# Designing a minibinder against SdhE

The target is the FAD assembly factor SdhE from Pseudomonadota.

Target sequence: MSASTRSSHGLDDRRKRLLFRCWHRGTKEMDFILGRFADAHIADLSEDEVVDLERLIELADPDLYNAFNDKIVLDPVYADGIFRRIKAFTGSGTPA

Starting binder: PPSFAELADGASDEEWLEEFLKEQEREMRAKIAGADEESRKEYEAWFKEKVAYIRANFEEFMRQ

In silico complex, binder last:
């Protein structure tokens, strides 16, 4: 089971809950994709990016996984902004 | 029952966690609805352990 290595210290409740959601998706692949991004960036997301991430993670894991692996194209309302940040983070292997 | 998004804004940590776990179970059951019996049993056992882990650690996570 994947788990966060980041403390939630200093985050407001909305960001704490969002960070928790990113790590508790139900598949380790999606936990890894979303959770590592959130560990690195949850504190520096703008308020608009927080809203966009909350919306993105309402999508089902198969759809998200396939979108991140370029097997489907998400509606632009999901596909711009935060989705591209996560995809770039995952593909680059950038350390937190 | 209120949607998860509607509940999250004003919910206590306990209320939020219980709704989160309900949503997690619904998603798990939808995922395994077409699986064979052996696969379903493995996913259910894994999910039961995931729930126990989440319950054990969530309160402390939120208090940090």
């Amino acid at each position: 089971m994947s788990a966060s290595t980041r403390s939630s210290h200093g985050l407001d409740d909305r960001r704490k809950r969002l960070l928790f959601r990113c790590w508790h998706r139900g598949t380790k692949e999606m936990d890894f994709i979303l959770g590592r991004f959130a560990d690195a960036h949850i504190a520096d997301l703008s308020e608009d990016e927080v809203v966009d991430l909350e919306r993105l993670i309402e999508l089902a894991d198969p759809d998200l996984y396939n979108a991140f692996n370029d097997k489907i194209v998400l509606d632009p309302v999901y596909a711009d902004g935060i989705f591209r940040r996560i995809k770039a983070f995952t593909g680059s292997g950038t350390p937190a | 029952p209120p949607s998860f998004a509607e509940l999250a804004d004003g919910a206590s940590d306990e209320e939020w966690l219980e709704e989160f776990l309900k949503e997690q179970e619904r998603e798990m059951r939808a995922k395994i609805a077409g699986a064979d019996e052996e696969s379903r049993k493995e996913y259910e056992a894994w999910f039961k352990e995931k729930v126990a882990y989440i319950r054990a650690n969530f309160e402390e996570f939120m208090r940090q």

Nothing here is measured: all structures and effects on binding are a model's predictions.

## The helices facing target K16 to H24

Mutant 1 changes M to D at position 62 of the starting binder, the first reference. Binder M62 rests against target K16 and R17, and its backbone hydrogen-bonds to that lysine. With this change, the modelled complex seems more loosely bound. No reliable pose emerges; aspartate may be too short and polar to cover the target's long side chains.

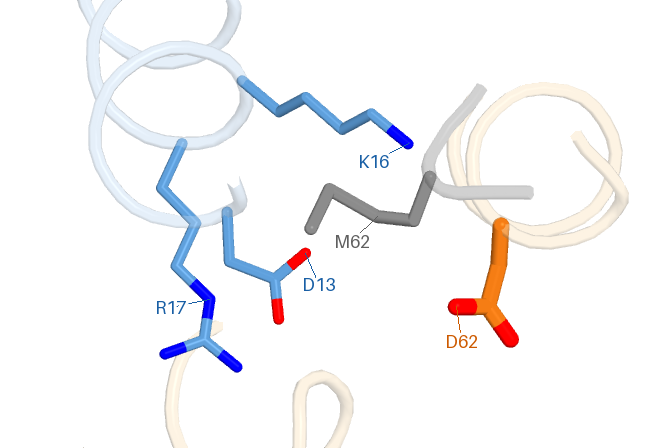
M to D at position 62, overlaid on the earlier pose, with the old side chain gray, the new one orange and target D13, K16 and R17 blue. In every panel, a dashed line is a polar contact in that particular model; the text follows the consensus of the predictions, so the two can differ.

Mutant 2 changes W to G at position 16, Q to S at 24 and W to M at 46. Binder W16 lies across target R17, F20 and R21, Q24 hydrogen-bonds to the target H24 backbone, and W46 grazes target G26. For this variant, predicted affinity declines. Its placement is uncertain. Losing the broad ring at 16 is a plausible cause, though not an isolated one.

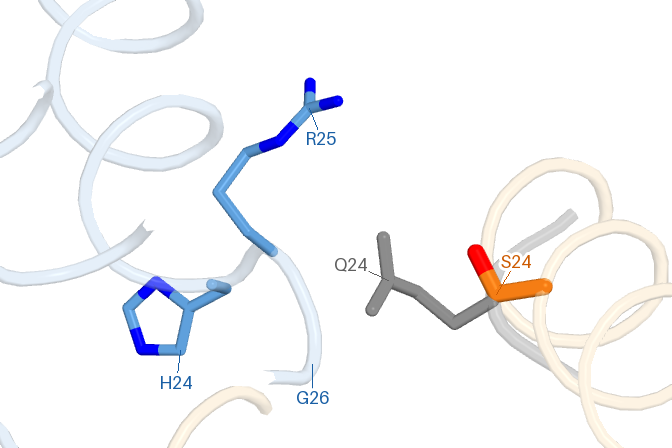
Q to S at position 24, overlaid on the earlier pose beside target H24, R25 and G26.

Mutant 3 changes F to Y at position 20, Q to M at 24 and F to A at 61. Binder F20 contacts target F20, R21 and H24, Q24 bonds to target H24, and F61 nestles among target S8, K16, L19 and F20. The variant is predicted to perform worse than the reference. It finds no convincing pose, perhaps because a ring and a hydrogen-bonding group disappear together.

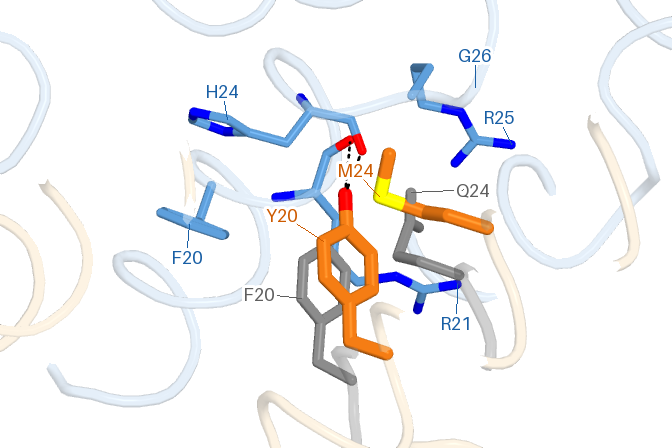
F to Y at position 20 and Q to M at 24, with target F20, R21 and H24.

Mutant 4 changes A to E at position 8, F to M at 20 and K to R at 31. The binder's A8 backbone bonds to target R17, its F20 meets target F20, R21 and H24, and its K31 skims target G26 and T27. Computed performance is on par with the reference, which stays. Binder M20 keeps target F20 and R21 but loses H24, while binder E8 and R31 make only glancing contacts. A flexible hydrophobic chain can apparently stand in for this ring.

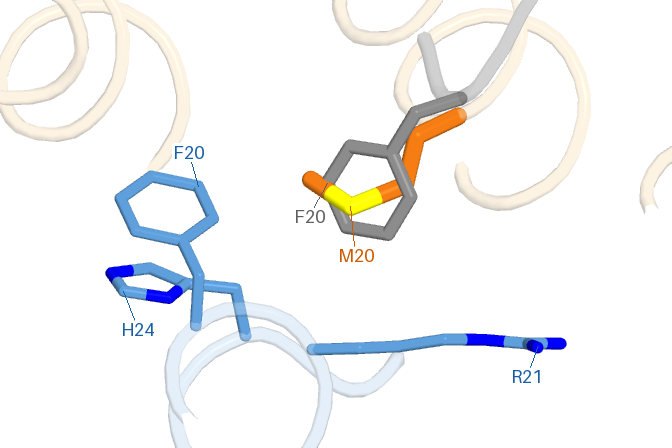
F to M at position 20, with target F20, R21 and H24.

## The binder's first helix and loop

Mutant 5 changes A to L at position 11, a loop residue whose backbone hydrogen-bonds to target R17. The predicted affinity far exceeds that of the reference, and this mutant takes its place. Binder L11 keeps the bond. Elsewhere, binder S3 and the F4 backbone now engage target E58, and binder A5 meets target E54. Backbone bonds from A8 to target R17 and from Q64 to target H9 vanish. Leucine adds no direct packing, so it may work by repositioning the first helix.

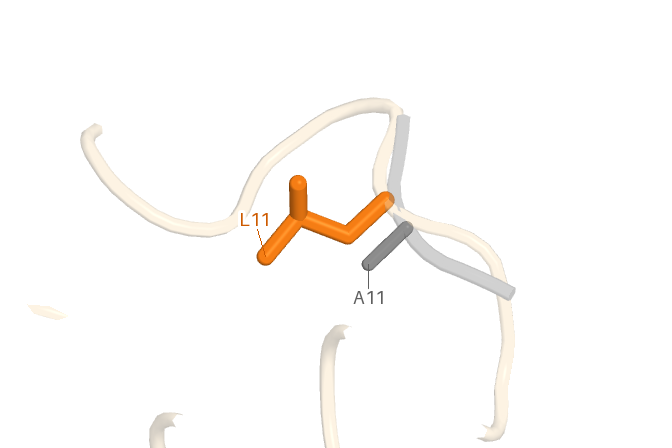
A to L at position 11, with no target residue near enough to draw.

Mutant 6 changes A to Y at position 5, W to Q at 16 and F to T at 61. Binder A5 touches target E54, while both binder rings press on target F20 and its neighbours. The prediction is a much worse binder. No dependable pose results, probably because polar side chains replace large hydrophobic surfaces, although tyrosine could also crowd position 5.

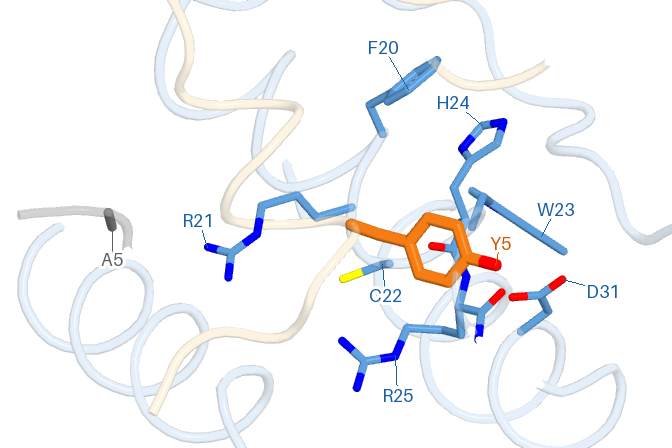
A to Y at position 5, overlaid on the earlier pose, with target F20 through G26 and D31.

## The third helix and neighbouring contacts

Mutant 7 changes K to W at position 50, where the reference's lysine hydrogen-bonds to the target R25 backbone. With tryptophan, the modelled complex seems far more loosely bound. Binder W50 only brushes target H24, and binder F20 loses its contact with that histidine. The bulky ring may disturb the local fit.

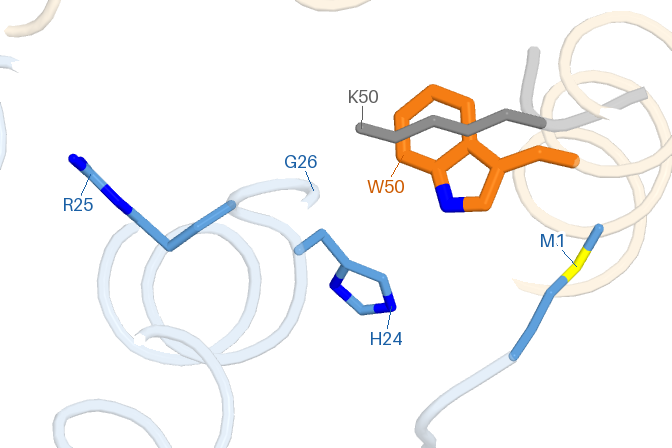
K to W at position 50, with target M1, H24, R25 and G26.

Mutant 8 changes E to L at position 60, which has no lasting target contact. For this variant, computed affinity declines. Leucine makes no stable contact either, so the contacts leave the result unexplained.

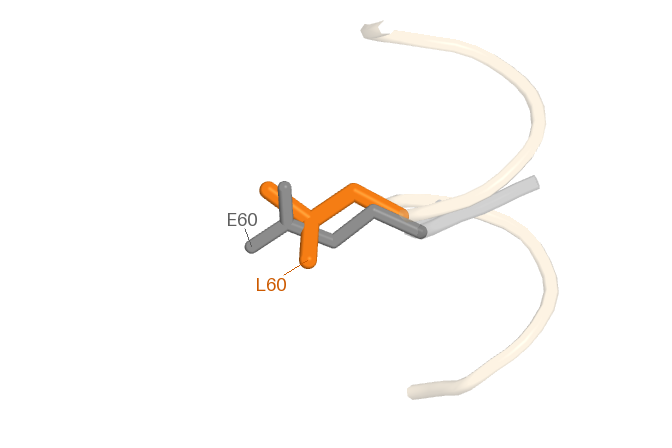
E to L at position 60, with no target residue near enough to draw.

Mutant 9 changes F to D at position 4, A to L at 5 and F to L at 61. Binder F4 leans on target R21 and bonds through its backbone to target E58, A5 touches target E54, and F61 sits by target L19 and F20. The variant is expected to perform far worse than the reference. Its pose is unresolved. Lost aromatic packing or a new negative charge near the target's glutamates could be responsible.

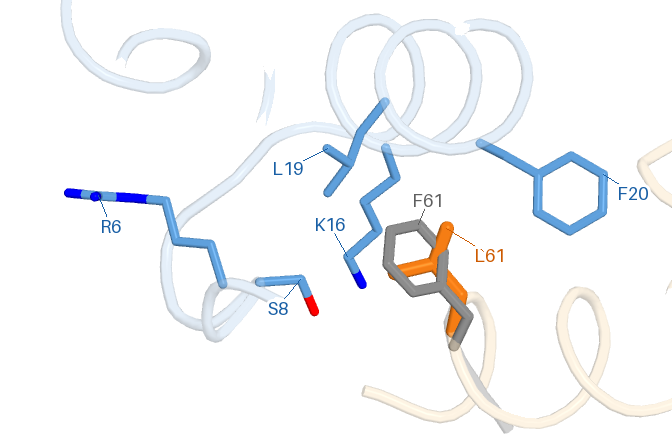
F to L at position 61, with target S8, K16, L19 and F20.

Mutant 10 changes S to Q at position 3, F to M at 58 and F to H at 61. Binder S3 touches target E58, and both phenylalanines contact target F20. In the model, it fares worse than the reference. All three positions keep their partners, binder H61 adds a hydrogen bond to the target K16 backbone, and binder Q64 gains contact with target S7. Preserved contacts may not compensate for replacing the nonpolar rings.

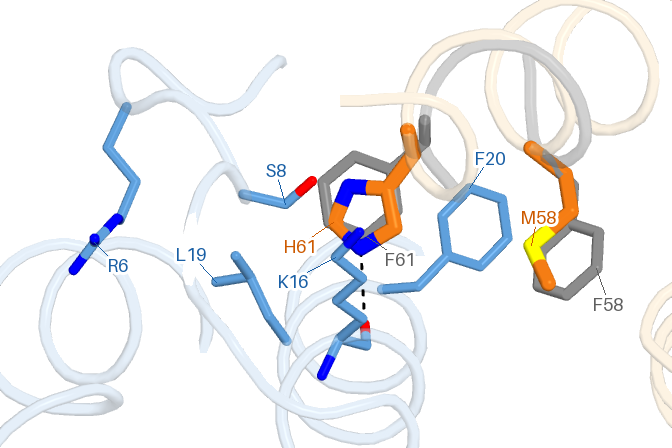
F to H at position 61 and F to M at 58, with target S8, K16, L19 and F20.

Mutant 11 changes Y to R at position 53, where tyrosine lies against target M1. The predicted affinity trails that of the reference. Arginine finds no steady partner, though the binder's Q64 backbone regains its bond to target H9. The lost ring contact is a possible cost.

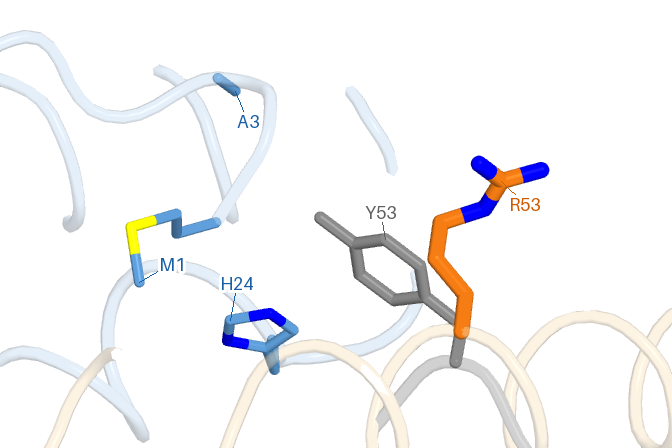
Y to R at position 53, with target M1, A3 and H24.

## The aromatic cluster around target F20

Mutant 12 changes F to W at position 61, whose ring fits among target S8, K16, L19 and F20. The model gives a much worse binder. It cannot place the variant reliably, suggesting that tryptophan is too large for this site.

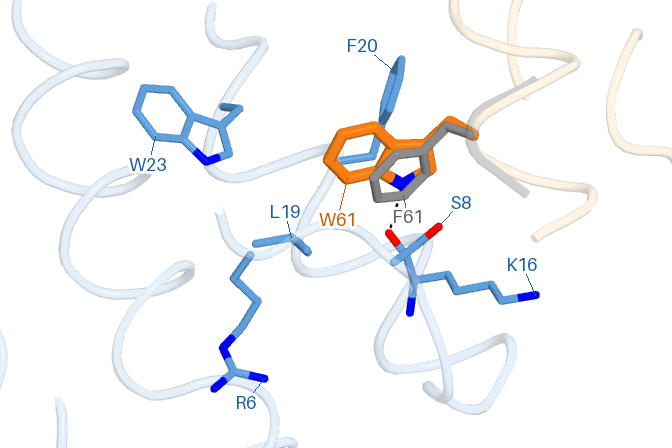
F to W at position 61, with target S8, K16, L19, F20 and W23.

Mutant 13 changes W to Y at position 16, F to S at 20 and Q to L at 24. Both binder rings cover target F20 and R21, while binder Q24 now scarcely reaches target H24. With these changes, the predicted complex seems far more loosely bound. No clear pose survives, plausibly because too much central hydrophobic surface is gone.

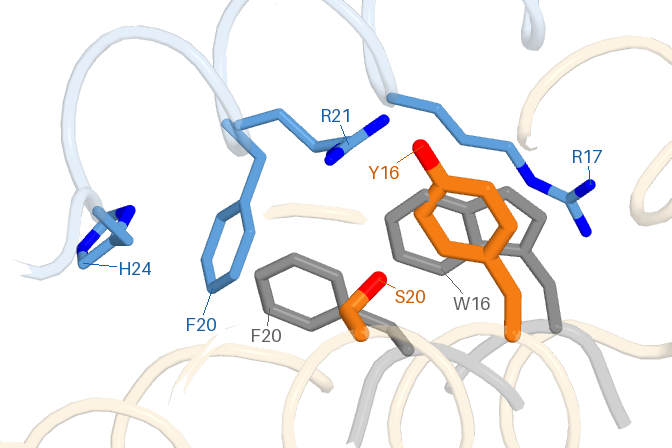
W to Y at position 16 and F to S at 20, with target R17, F20, R21 and H24.

Mutant 14 changes L to K at position 11, I to V at 54 and F to Y at 61. Binder L11 bonds to target R17, I54 touches target F20 and H24, and F61 sits by target L19. For this variant, modelled affinity declines sharply. Binder K11 keeps the backbone bond, but V54 loses target H24 and Y61 loses target L19. Binder A5 trades target E54 for a backbone bond to target E58. Poorer packing at several sites may add up.

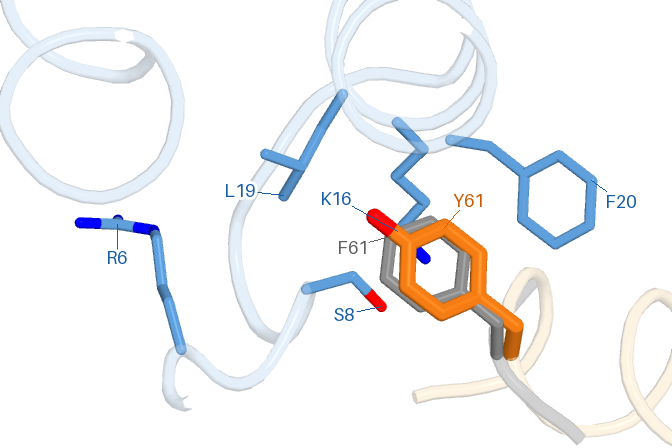
F to Y at position 61, with target S8, K16, L19 and F20.

Mutant 15 changes only F to Y at position 61, adding a hydroxyl to the ring beside target L19 and F20. It is predicted to perform far worse than the reference. There is no trustworthy pose. This change alone suffices for a large loss, perhaps because the hydroxyl lacks room or a partner.

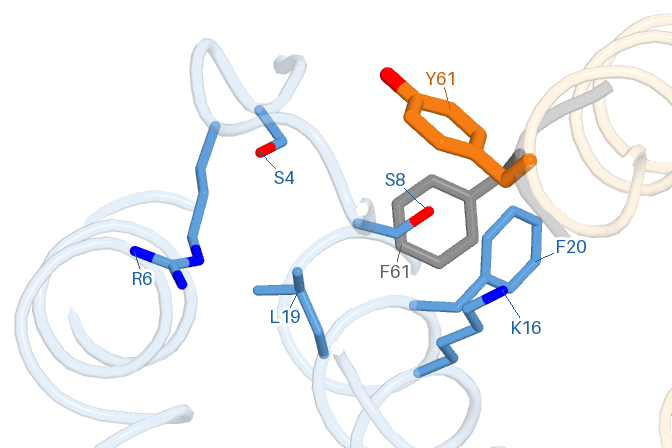
F to Y at position 61, overlaid on the earlier pose, with target S8, K16, L19 and F20.

## The edges near target E58 and H24

Mutant 16 changes S to L at position 3, K to E at 50 and Y to R at 53. The old residues contact target E58, R25 and M1, respectively. Computed performance is better than the reference, and all three changes carry forward. Binder L3 spreads over target E54, R55 and E58, while binder E50 has no steady partner and R53 grazes target S2 and H24. Binder N57 gains contact with target F20, and M62 loses its bond to target K16 and its packing against target R17. Since arginine at 53 was unfavorable alone, leucine covering the carbon stems of charged side chains is a likely but unisolated explanation.

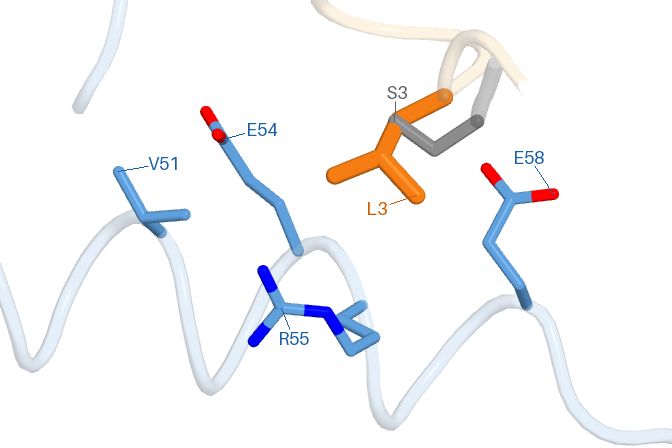
S to L at position 3, with target V51, E54, R55 and E58.

Mutant 17 changes W to R at position 46, N to E at 57 and E to L at 60. Binder W46 skims target G26, N57 touches target F20 and hydrogen-bonds to target H24, and E60 has no regular partner. The predicted affinity exceeds that of the reference, so the changes are kept. Binder E57 retains only the hydrogen bond, while R46 and L60 make no lasting contact. Glutamate may suit the histidine better, but that is untested alone, and the contacts do not explain why L60 is now tolerated.

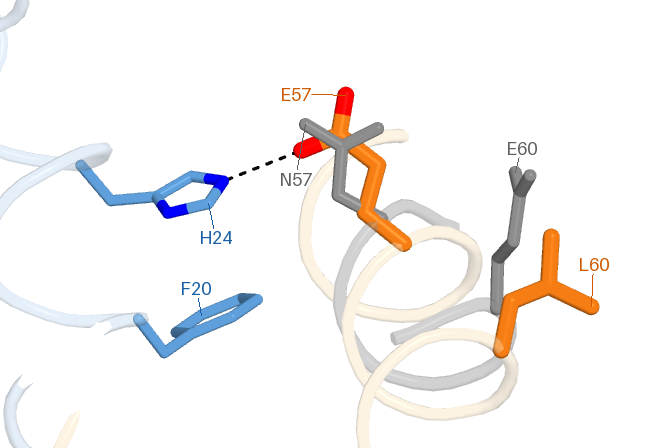
N to E at position 57 and E to L at 60, with target F20 and H24.

## The whole interface

Mutant 17 is the best design overall, with a confidently modelled interface and far better predicted binding than the start.

Final binder: PPLFAELADGLSDEEWLEEFLKEQEREMRAKIAGADEESRKEYEARFKEEVARIRAEFELFMRQ

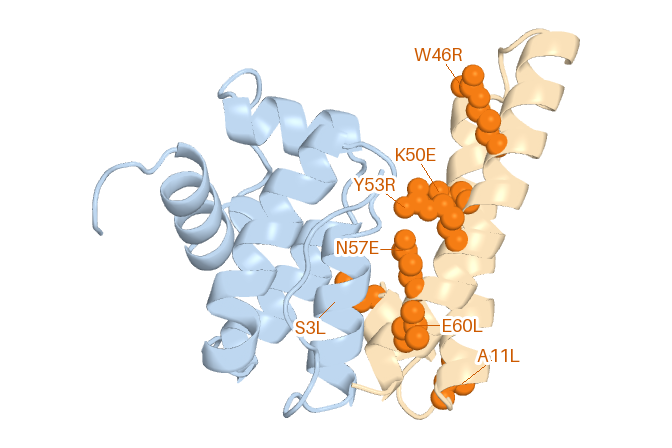
The final complex, with the target pale blue, the binder pale orange and side chains that differ from the start as orange spheres.

The predictions favor a hydrophobic, largely aromatic cluster around target F20, built from binder W16, F20, I54, F58 and F61. Phenylalanine at 61 is the clearest preference: every mutant replacing it does worse, including tyrosine and tryptophan alone. Methionine is preferred to aspartate at 62 and appears tolerable at 20.

Around this core, the model favors leucine at 11, the only single change with a predicted gain. Binder F4 covers target R21, and binder D13 forms a salt bridge with target R17. Leucine at 3 and a hydrogen-bonding glutamate at 57 are supported only in combination with other changes. The predictions argue against small or polar replacements for the central rings, a larger ring at 61, and tryptophan at 50.